Side-chain edits in a minibinder against a Listeria 3D domain-containing protein

The target is a 3D domain-containing protein from Listeria.

Target sequence: MQVNTEKINKTRDIKKSENSAENDWQTGEFTAYYPANNALQGGTVTAKGDNLCDSLYYHGYQIVAAPPEIPFDTILEIEVDGQVIKAIVRDRGGAIKGNKFDIAMSNKANAYEFGRKNGRWRIVE

Starting binder sequence: ELEDSELTEEEDQEIYQAAKRFYRKNPYGSRNIYPDKDGYYVLMYDPNGDYENEQEFYFKTEAAAARWFYRNMVLPALAQ

Predicted complex (target, then binder):
């Protein structure tokens, strides 16, 4: 009844590096955008030259805009709404910095329904 | 002024073309206007490139957000 978890109180303070190469999930904020040549979207072509009207994917990865600290062509996993997508950094945005990401979607309705959400991300390669 | 009225086609294209030039001169990207729950917001970064000082400005309509962005971020940057 009373013999629980009260031993090893001085040698348990080993700070294992939880940030090694095991799991690099980080929190982030995610929005969505769509291709259009209008004042709000700024065009249909990503910073790397992908035409989003042709495909939302590059080599099977969903195109995203990411902060400039994350190089182009970086592969990410993004977890939002309990789902994980595989994404590739092909774009930039004026509001996309720090821990913010913008996910390419097919049209205005889908992008606006996605809205502005919190989630997690990590670099895969 | 009727800031909430829909952009005319000419106004929309004027802002679009100016914004393209703005983004070519700014390393911080091509989209500053996003929807939020009941409106739209514009992210305004520090004109000296220090994005840690960014501000969010909220508008009821897309048109108001686009006009504010044009007048307060795009045109001033292109005038430099």
């Amino acid at each position: 009844m009373q013999v629980n978890t009260e031993k090893i109180n001085k040698t348990r303070d080993i700070k294992k590096s939880e940030n090694s190469a095991e799991n690099d999930w980080q929190t982030g904020e995610f929005t969505a955008y769509y291709p259009a040549n209008n004042a709000l979207q700024g065009g249909t072509v990503t910073a790397k030259g992908d035409n989003l009207c042709d495909s939302l994917y590059y080599h099977g990865y969903q195109i995203v805009a990411a902060p400039p600290e994350i190089p182009f062509d970086t592969i990410l996993e993004i977890e939002v709404d309990g789902q994980v997508i595989k994404a590739i950094v092909r774009d930039r945005g004026g509001a996309i910095k720090g821990n913010k990401f913008d996910i390419a979607m097919s049209n205005k309705a889908n992008a606006y329904e996605f809205g502005r959400k919190n989630g997690r991300w990590r670099i895969v390669e | 002024e009727l800031e909430d009225s829909e952009l005319t086609e000419e106004e929309d294209q004027e802002i679009y073309q100016a914004a393209k030039r703005f983004y070519r001169k700014n390393p911080y990207g091509s989209r500053n206007i996003y929807p939020d729950k009941d409106g739209y917001y514009v992210l305004m970064y520090d004109p000296n490139g220090d994005y840690e000082n960014e501000q969010e400005f909220y508008f009821k309509t897309e048109a108001a957000a686009a006009r504010w962005f044009y007048r307060n971020m795009v045109l001033p940057a292109l005038a430099q």

All structures and binding outcomes described here come from computation, and none has been measured.

In the first round, variant p.Arg31Glu is predicted to be strongly affinity-lowering against the starting design, which remains the reference, or best design so far. Binder Arg31, in a loop, packs against target Tyr33 and Gln41, hydrogen-bonds to the Gln41 backbone and forms a salt bridge with Asp91. With glutamate, no reliable pose emerges. Charge reversal plausibly turns attraction to Asp91 into repulsion.

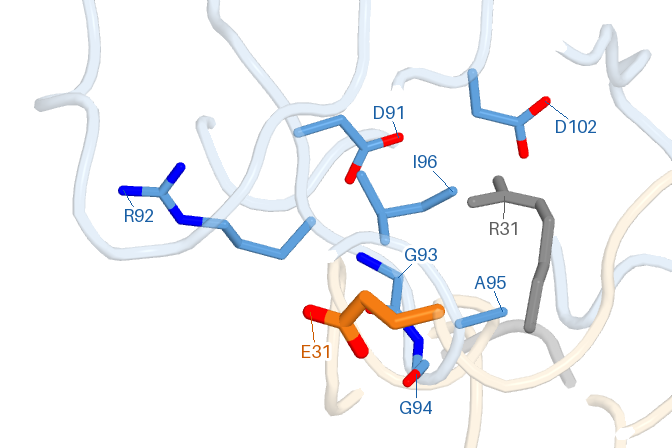
The p.Arg31Glu variant is laid onto the earlier pose near target Asp91 and Arg92, with the old side chain gray, the new one orange and target residues blue. Throughout, dashed lines are the polar contacts of just the one model drawn; the discussion ignores those that don't recur across predictions.

The edit p.Tyr58Trp seems, in the model, to leave affinity intact, and the reference stands. Binder Tyr58, on the third strand, only grazes target Arg116, and tryptophan finds no lasting contact, so the larger ring apparently adds nothing.

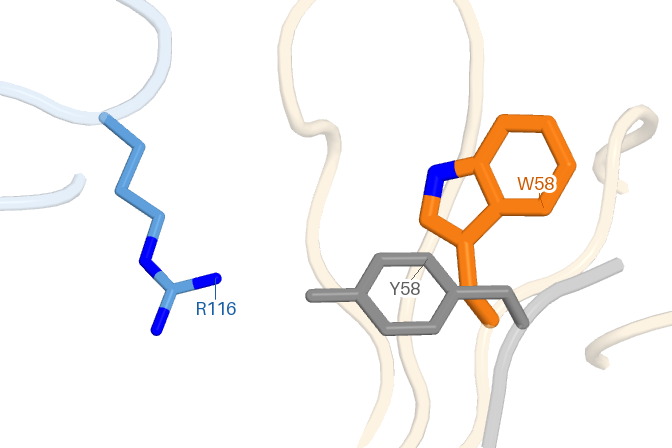
The p.Tyr58Trp edit is shown with target Arg116.

There is reason to expect that p.Pro35Arg makes binding much stronger, and the variant becomes the reference. Both residues pack against target Tyr112 from the binder's first strand, and binder Tyr41 gains a hydrogen bond to target Arg116. Arginine may suit the aromatic ring through its long, cationic side chain, and it restores the backbone amide hydrogen that proline lacks.

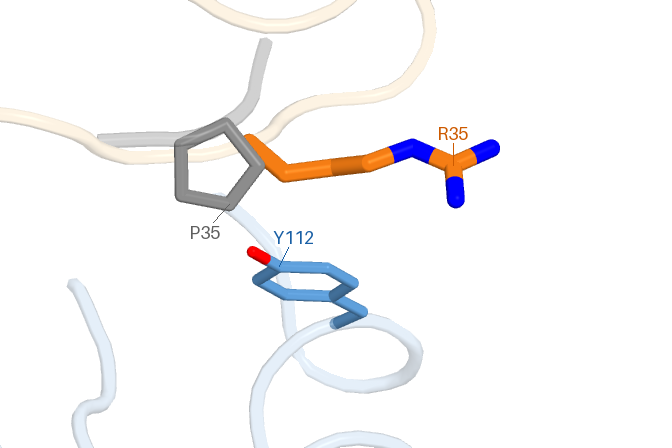
The p.Pro35Arg edit is shown with target Tyr112.

Predicted binding by the p.Gly29Thr + p.Tyr51Glu + p.Glu62Tyr variant trails far behind the reference, and it is discarded. Beforehand, binder Gly29 has no steady contact, loop residue Tyr51 rests on target Lys97 and Gly98, and Glu62, on the second helix, packs on target Leu40, pairs with Lys108 and hydrogen-bonds to Tyr112. The variant has no dependable pose. Losing the Glu62 carboxylate may matter, but the edits cannot be separated.

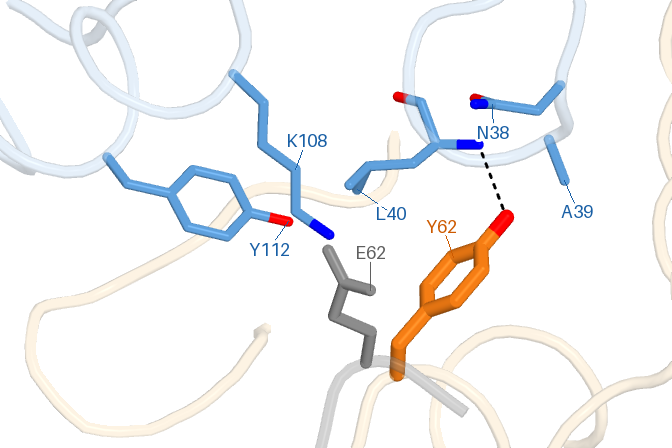
The p.Glu62Tyr edit is shown with target Leu40, Lys108 and Tyr112.

Setting p.Lys20Arg against the reference gives a tie in predicted binding, so Lys20 stays. Neither side chain holds a contact with the target from this position on the first helix, and the positive charge is conserved.

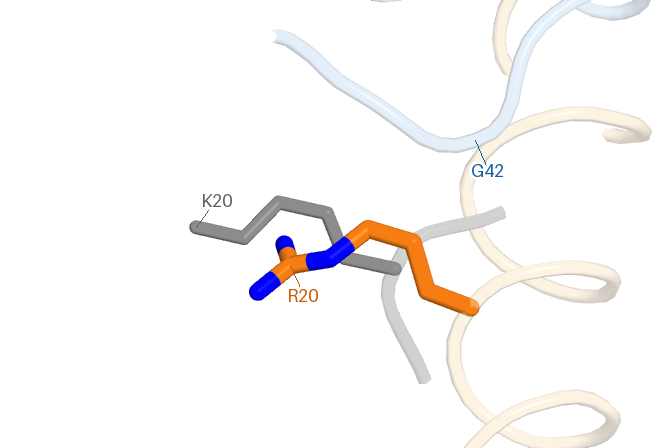
The p.Lys20Arg edit is shown with target Gly42.

Variant p.Glu14Arg + p.Tyr28Gly + p.Tyr45Asn is predicted to be affinity-enhancing, and all three edits are carried forward. Binder position 14 makes no steady contact in either form. In the loops, Tyr28 packs on target Arg92, whereas Gly28 lightly brushes Gly42, Val45 to Ala47, Asp91 and Arg92; Asn45 replaces packing on target Gly94 with a hydrogen bond to its backbone. Binder Asn32, Tyr34 and Asp36 gain packing on target Gly94, Ala95 and Arg116, respectively. Smaller residues may let the binder settle closer, although no single edit can be credited.

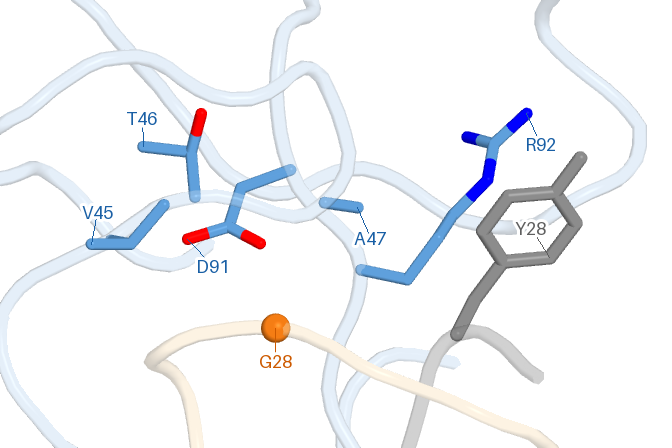
For p.Tyr28Gly, the old binder is laid onto the new pose near target Val45, Thr46, Ala47, Asp91 and Arg92.

By prediction, p.Leu7Asn seems to diminish affinity greatly, and it is dropped. Binder Leu7, in a loop, makes only glancing contact with target Ala39, and asparagine keeps none. The pose shifts: binder Asp12 loses its hold on target Asn38 and Ala39, while binder Tyr23 reaches Ala39 and Gly42. So slight a contact hardly explains the result; leucine may help position the first helix.

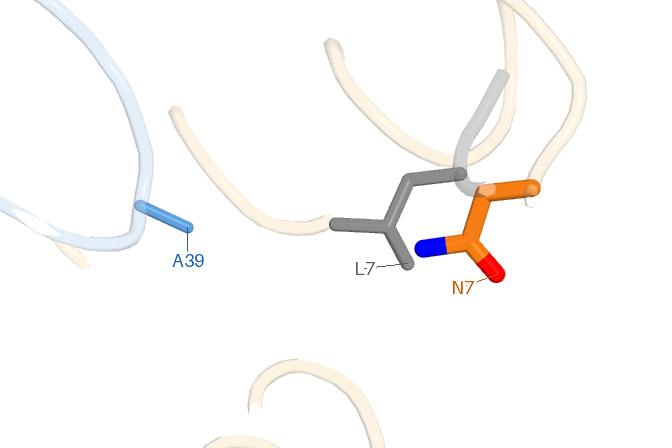
The p.Leu7Asn edit is shown with target Ala39.

There is reason to expect that p.Asp12Ser weakens binding, so aspartate is retained. From the first helix, binder Asp12 packs on target Asn38 and Ala39 and hydrogen-bonds to the Ala39 backbone. Serine only skims both residues, suggesting that this site needs the particular reach and geometry of aspartate.

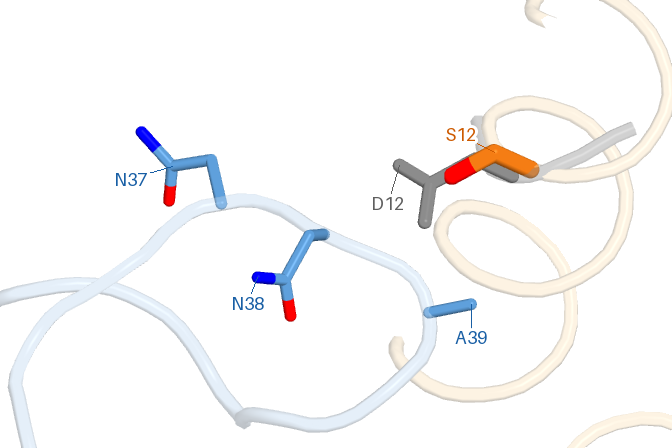
The p.Asp12Ser edit is shown with target Asn37, Asn38 and Ala39.

Modelled binding by the p.Gly29Tyr + p.Glu56Tyr variant falls below that of the reference, which is kept. Binder Gly29 now uses its backbone to hydrogen-bond with target Gly42 and Asp91, whereas tyrosine merely grazes Gly94. On the third strand, Tyr56 packs on target Arg116 in place of the Glu56 salt bridge. Binder Ser30 also lets go of target Asp102. Relief from the like charge of target Glu29, and a new bond from binder Tyr51 to the target Gly98 backbone, apparently fail to compensate.

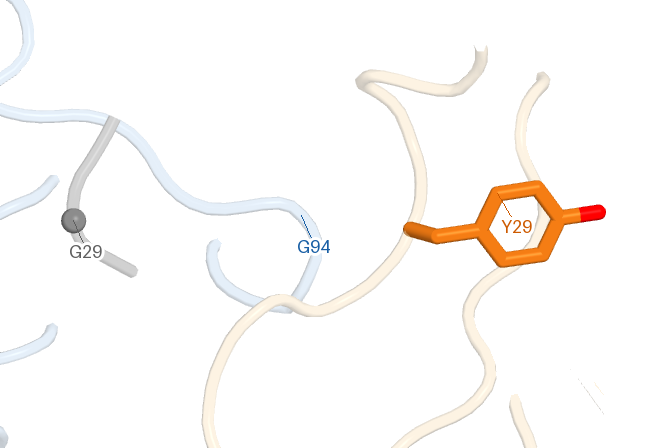
For p.Gly29Tyr, the old binder is laid onto the new pose near target Gly94.

Comparing p.Tyr51Leu + p.Glu56Lys with the reference gives the reference a large predicted advantage. Binder Tyr51 covers target Lys97 and Gly98, but leucine scarcely reaches Lys97. Lys56 makes no lasting contact where glutamate paired with target Arg116. Both the smaller surface and a positive charge facing arginine could contribute.

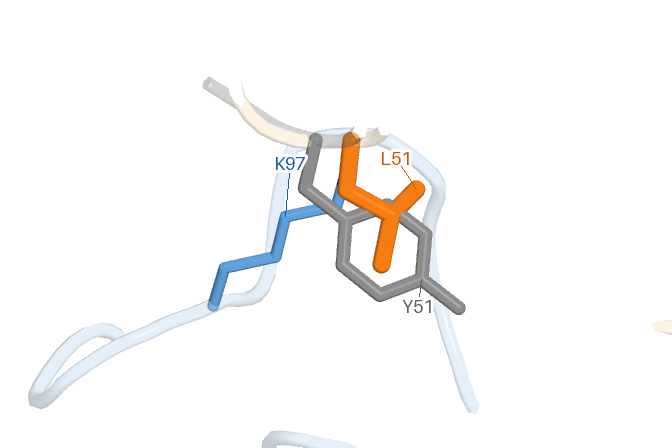
For p.Tyr51Leu, the old binder is laid onto the new pose near target Lys97.

Variant p.Asp12Glu + p.Glu62Ala is computed to be strongly affinity-lowering and is set aside. Binder Glu12 keeps the charge but loses the bond to target Ala39, only brushing Asn38. Ala62 still packs on target Leu40 but gives up Lys108 and Tyr112. Polar anchors on both binder helices disappear together, so their shares of the loss are unknown.

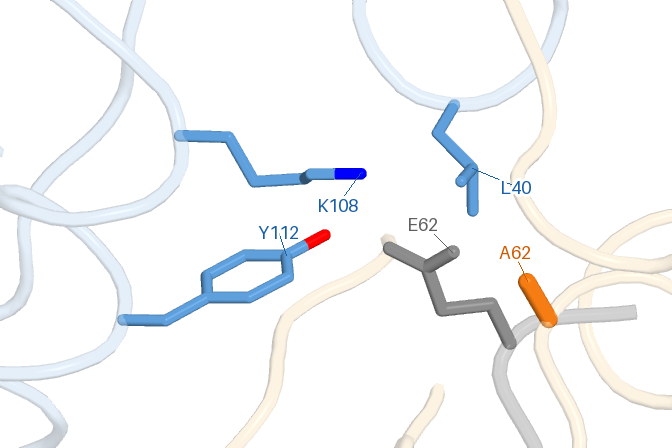
The p.Glu62Ala edit is shown with target Leu40, Lys108 and Tyr112.

The pair p.Ser30Asn + p.Arg31Asn seems, computationally, to diminish affinity sharply, and the reference holds. Binder Ser30 packs on target Tyr33 and Asp102 and hydrogen-bonds to the latter, while Arg31 now lies against target Gln41 and Gly42. With two asparagines, the complex cannot be modelled reliably. This loop may need a compact hydroxyl beside a long side chain, rather than polarity alone.

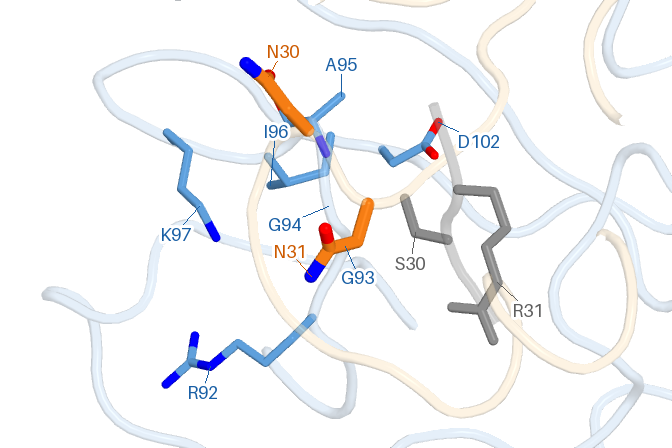
The p.Ser30Asn + p.Arg31Asn variant is laid onto the earlier pose near target Arg92 to Lys97 and Asp102.

There is reason to expect that p.Asp12Leu + p.Ser30Gly + p.Tyr51Ser makes binding much weaker, and none is adopted. Binder Leu12 loses steady contact with target Asn38 and Ala39. Gly30, lacking the hydroxyl that bonded to target Asp102, just touches Arg92, and Ser51 keeps target Lys97 but not Gly98. The damage is probably spread over several sites.

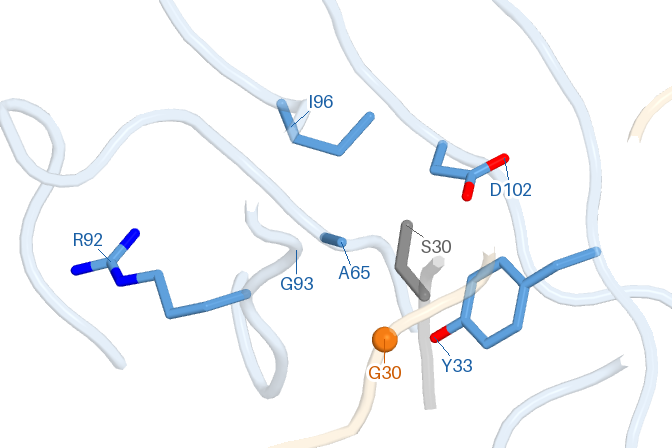
The p.Ser30Gly edit is shown with target Tyr33, Arg92, Gly93 and Asp102.

Predicted binding by the p.Asp12Leu + p.Gly28Glu variant lags far behind the reference, which again stands. Binder Leu12 once more makes no steady contact. Glu28 trades glycine's light contacts for backbone hydrogen bonds with target Gly93 and Gly94, but the pose moves, and binder Gln13 and Tyr16 lose their bonds to target Asn37. The new loop bonds seem insufficient to offset a loosened first helix.

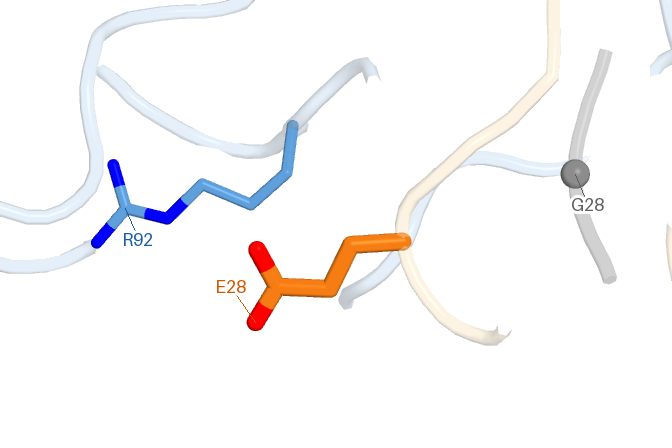
For p.Gly28Glu, the old binder is laid onto the new pose near target Arg92.

Between p.Tyr41Ile and the reference, the predicted advantage goes to the reference. Binder Tyr41, on the second strand, packs against target Arg116, which isoleucine hardly reaches. Binder Tyr58 also loses a hydrogen bond to Arg116, and Leu43 its packing on target Lys100. A flat aromatic ring probably supports the arginine better than a short, branched side chain.

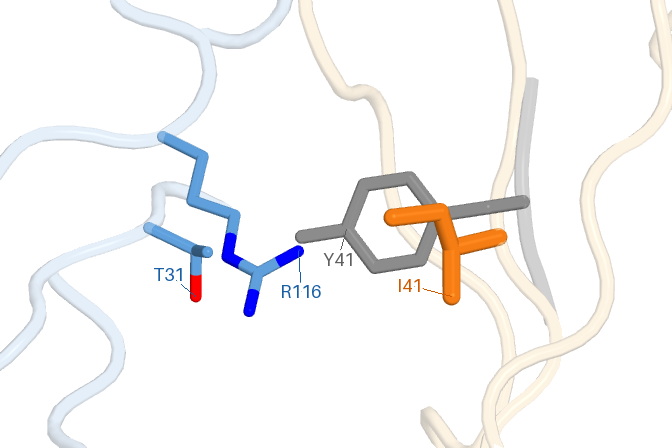
The p.Tyr41Ile edit is shown with target Thr31 and Arg116.

Variant p.Tyr16Thr is modelled as strongly affinity-lowering, so tyrosine stays. On the first helix, binder Tyr16 hydrogen-bonds to target Asn37 and packs on Asn37, Asn38 and Gly43. Threonine retains Asn38 and bonds to the Ala39 backbone, but binder Asp12 and Gln13 lose contacts with this target loop. A hydroxyl apparently cannot substitute for the reach and surface of the whole tyrosine.

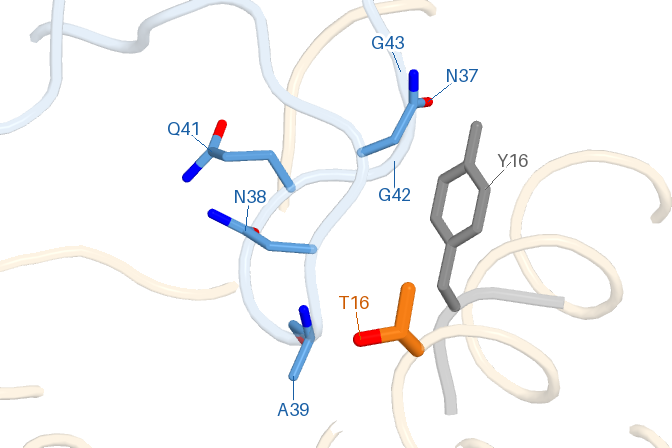
The p.Tyr16Thr edit is shown with target Asn37, Asn38, Ala39 and Gly43.

The set p.Ile33Met + p.Tyr34Glu + p.Asp36Tyr seems, in prediction, to diminish affinity greatly, and it is not kept. All three lie on the binder's first strand. Met33, like isoleucine, packs on target Leu40. Tyr34 packs on target Thr31, Ala95 and Asp102 and hydrogen-bonds to Asp102, whereas glutamate bonds to Thr31 and brings a like charge near Asp102. Tyr36 still touches target Arg116 but forfeits the salt bridge. The two charge changes are plausible causes, though neither is isolated.

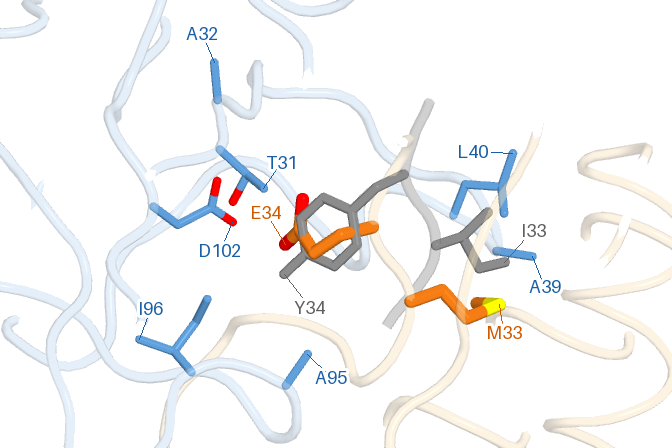
The p.Tyr34Glu and p.Ile33Met edits are shown with target Thr31, Leu40, Ala95 and Asp102.

There is reason to expect that p.Leu43Val + p.Met44Glu strengthens binding, and the variant becomes the reference. On the binder's second strand, Val43 keeps leucine's packing on target Ala95 but not on Lys100, and position 44 has no steady contact before or after. The contacts do not explain the gain, though valine's preference for strands might contribute.

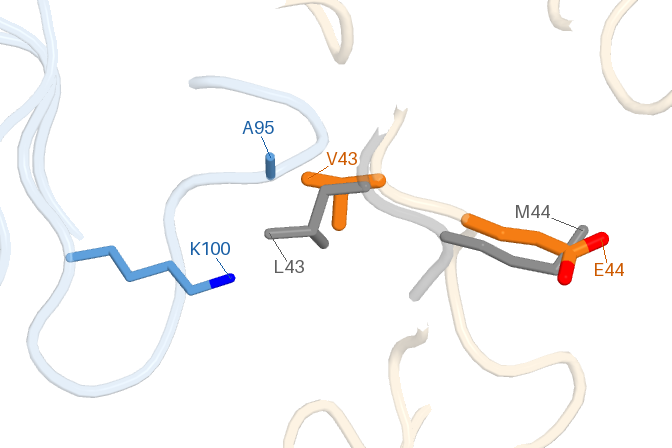
The p.Leu43Val + p.Met44Glu edits are shown with target Ala95 and Lys100.

Computed binding by the p.Arg35Ile variant trails that of the reference, and arginine is retained. Isoleucine keeps the packing on target Tyr112 and adds Ala111. Elsewhere, binder Tyr16 and Arg31 gain contacts, but Gly29 loses its bonds to target Gly42 and Asp91. Since isoleucine also has a backbone amide hydrogen, arginine's length or charge probably matters here.

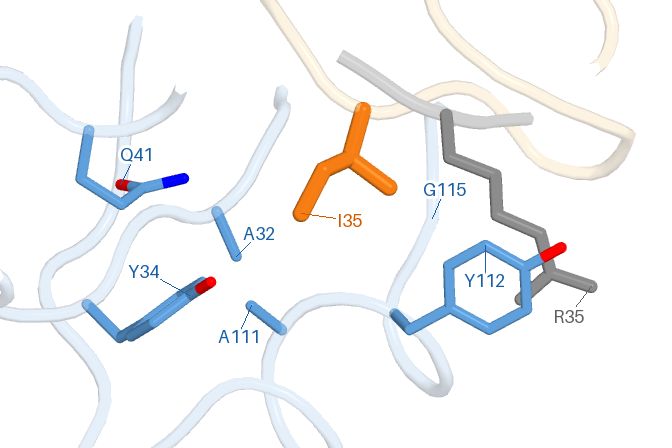
The p.Arg35Ile edit is shown with target Ala111 and Tyr112.

The best design overall carries p.Glu14Arg + p.Tyr28Gly + p.Pro35Arg + p.Leu43Val + p.Met44Glu + p.Tyr45Asn. It is predicted to bind far better than the starting design, with a confidently modelled interface.

Final binder sequence: ELEDSELTEEEDQRIYQAAKRFYRKNPGGSRNIYRDKDGYYVVENDPNGDYENEQEFYFKTEAAAARWFYRNMVLPALAQ

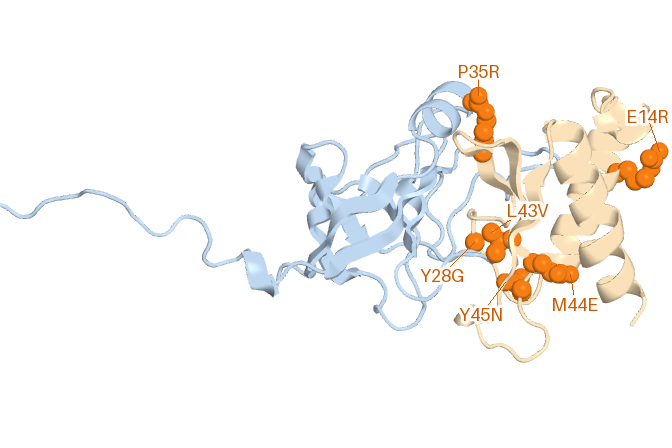
The final complex is shown with the target pale blue, the binder pale orange and side chains that differ from the start as orange spheres.

The predictions favor a binder that holds several patches of this target at once. The target's Asn37 to Ala39 loop prefers aspartate at binder position 12 and tyrosine at 16, supported by leucine at 7. Target Tyr112 favors arginine at 35 over proline or isoleucine, and Arg116 favors an aromatic ring at 41. These preferences rest on single edits, as does avoiding glutamate at 31.

Combined edits suggest the rest more tentatively. Near target Gly42 and Asp91 to Gly94, the predictions favor glycines at binder positions 28 and 29 and asparagine at 45. Target Asp102 is met by the hydroxyls of binder Ser30 and Tyr34, Arg116 by carboxylates at 36 and 56, Lys108 by glutamate at 62, Lys97 by tyrosine at 51, and Ala95 by valine at 43. The changes to avoid are added bulk in the binder's glycine loop, smaller replacements for the tyrosines at 16, 41 and 51, and like charges facing target Asp91, Asp102 or Arg116.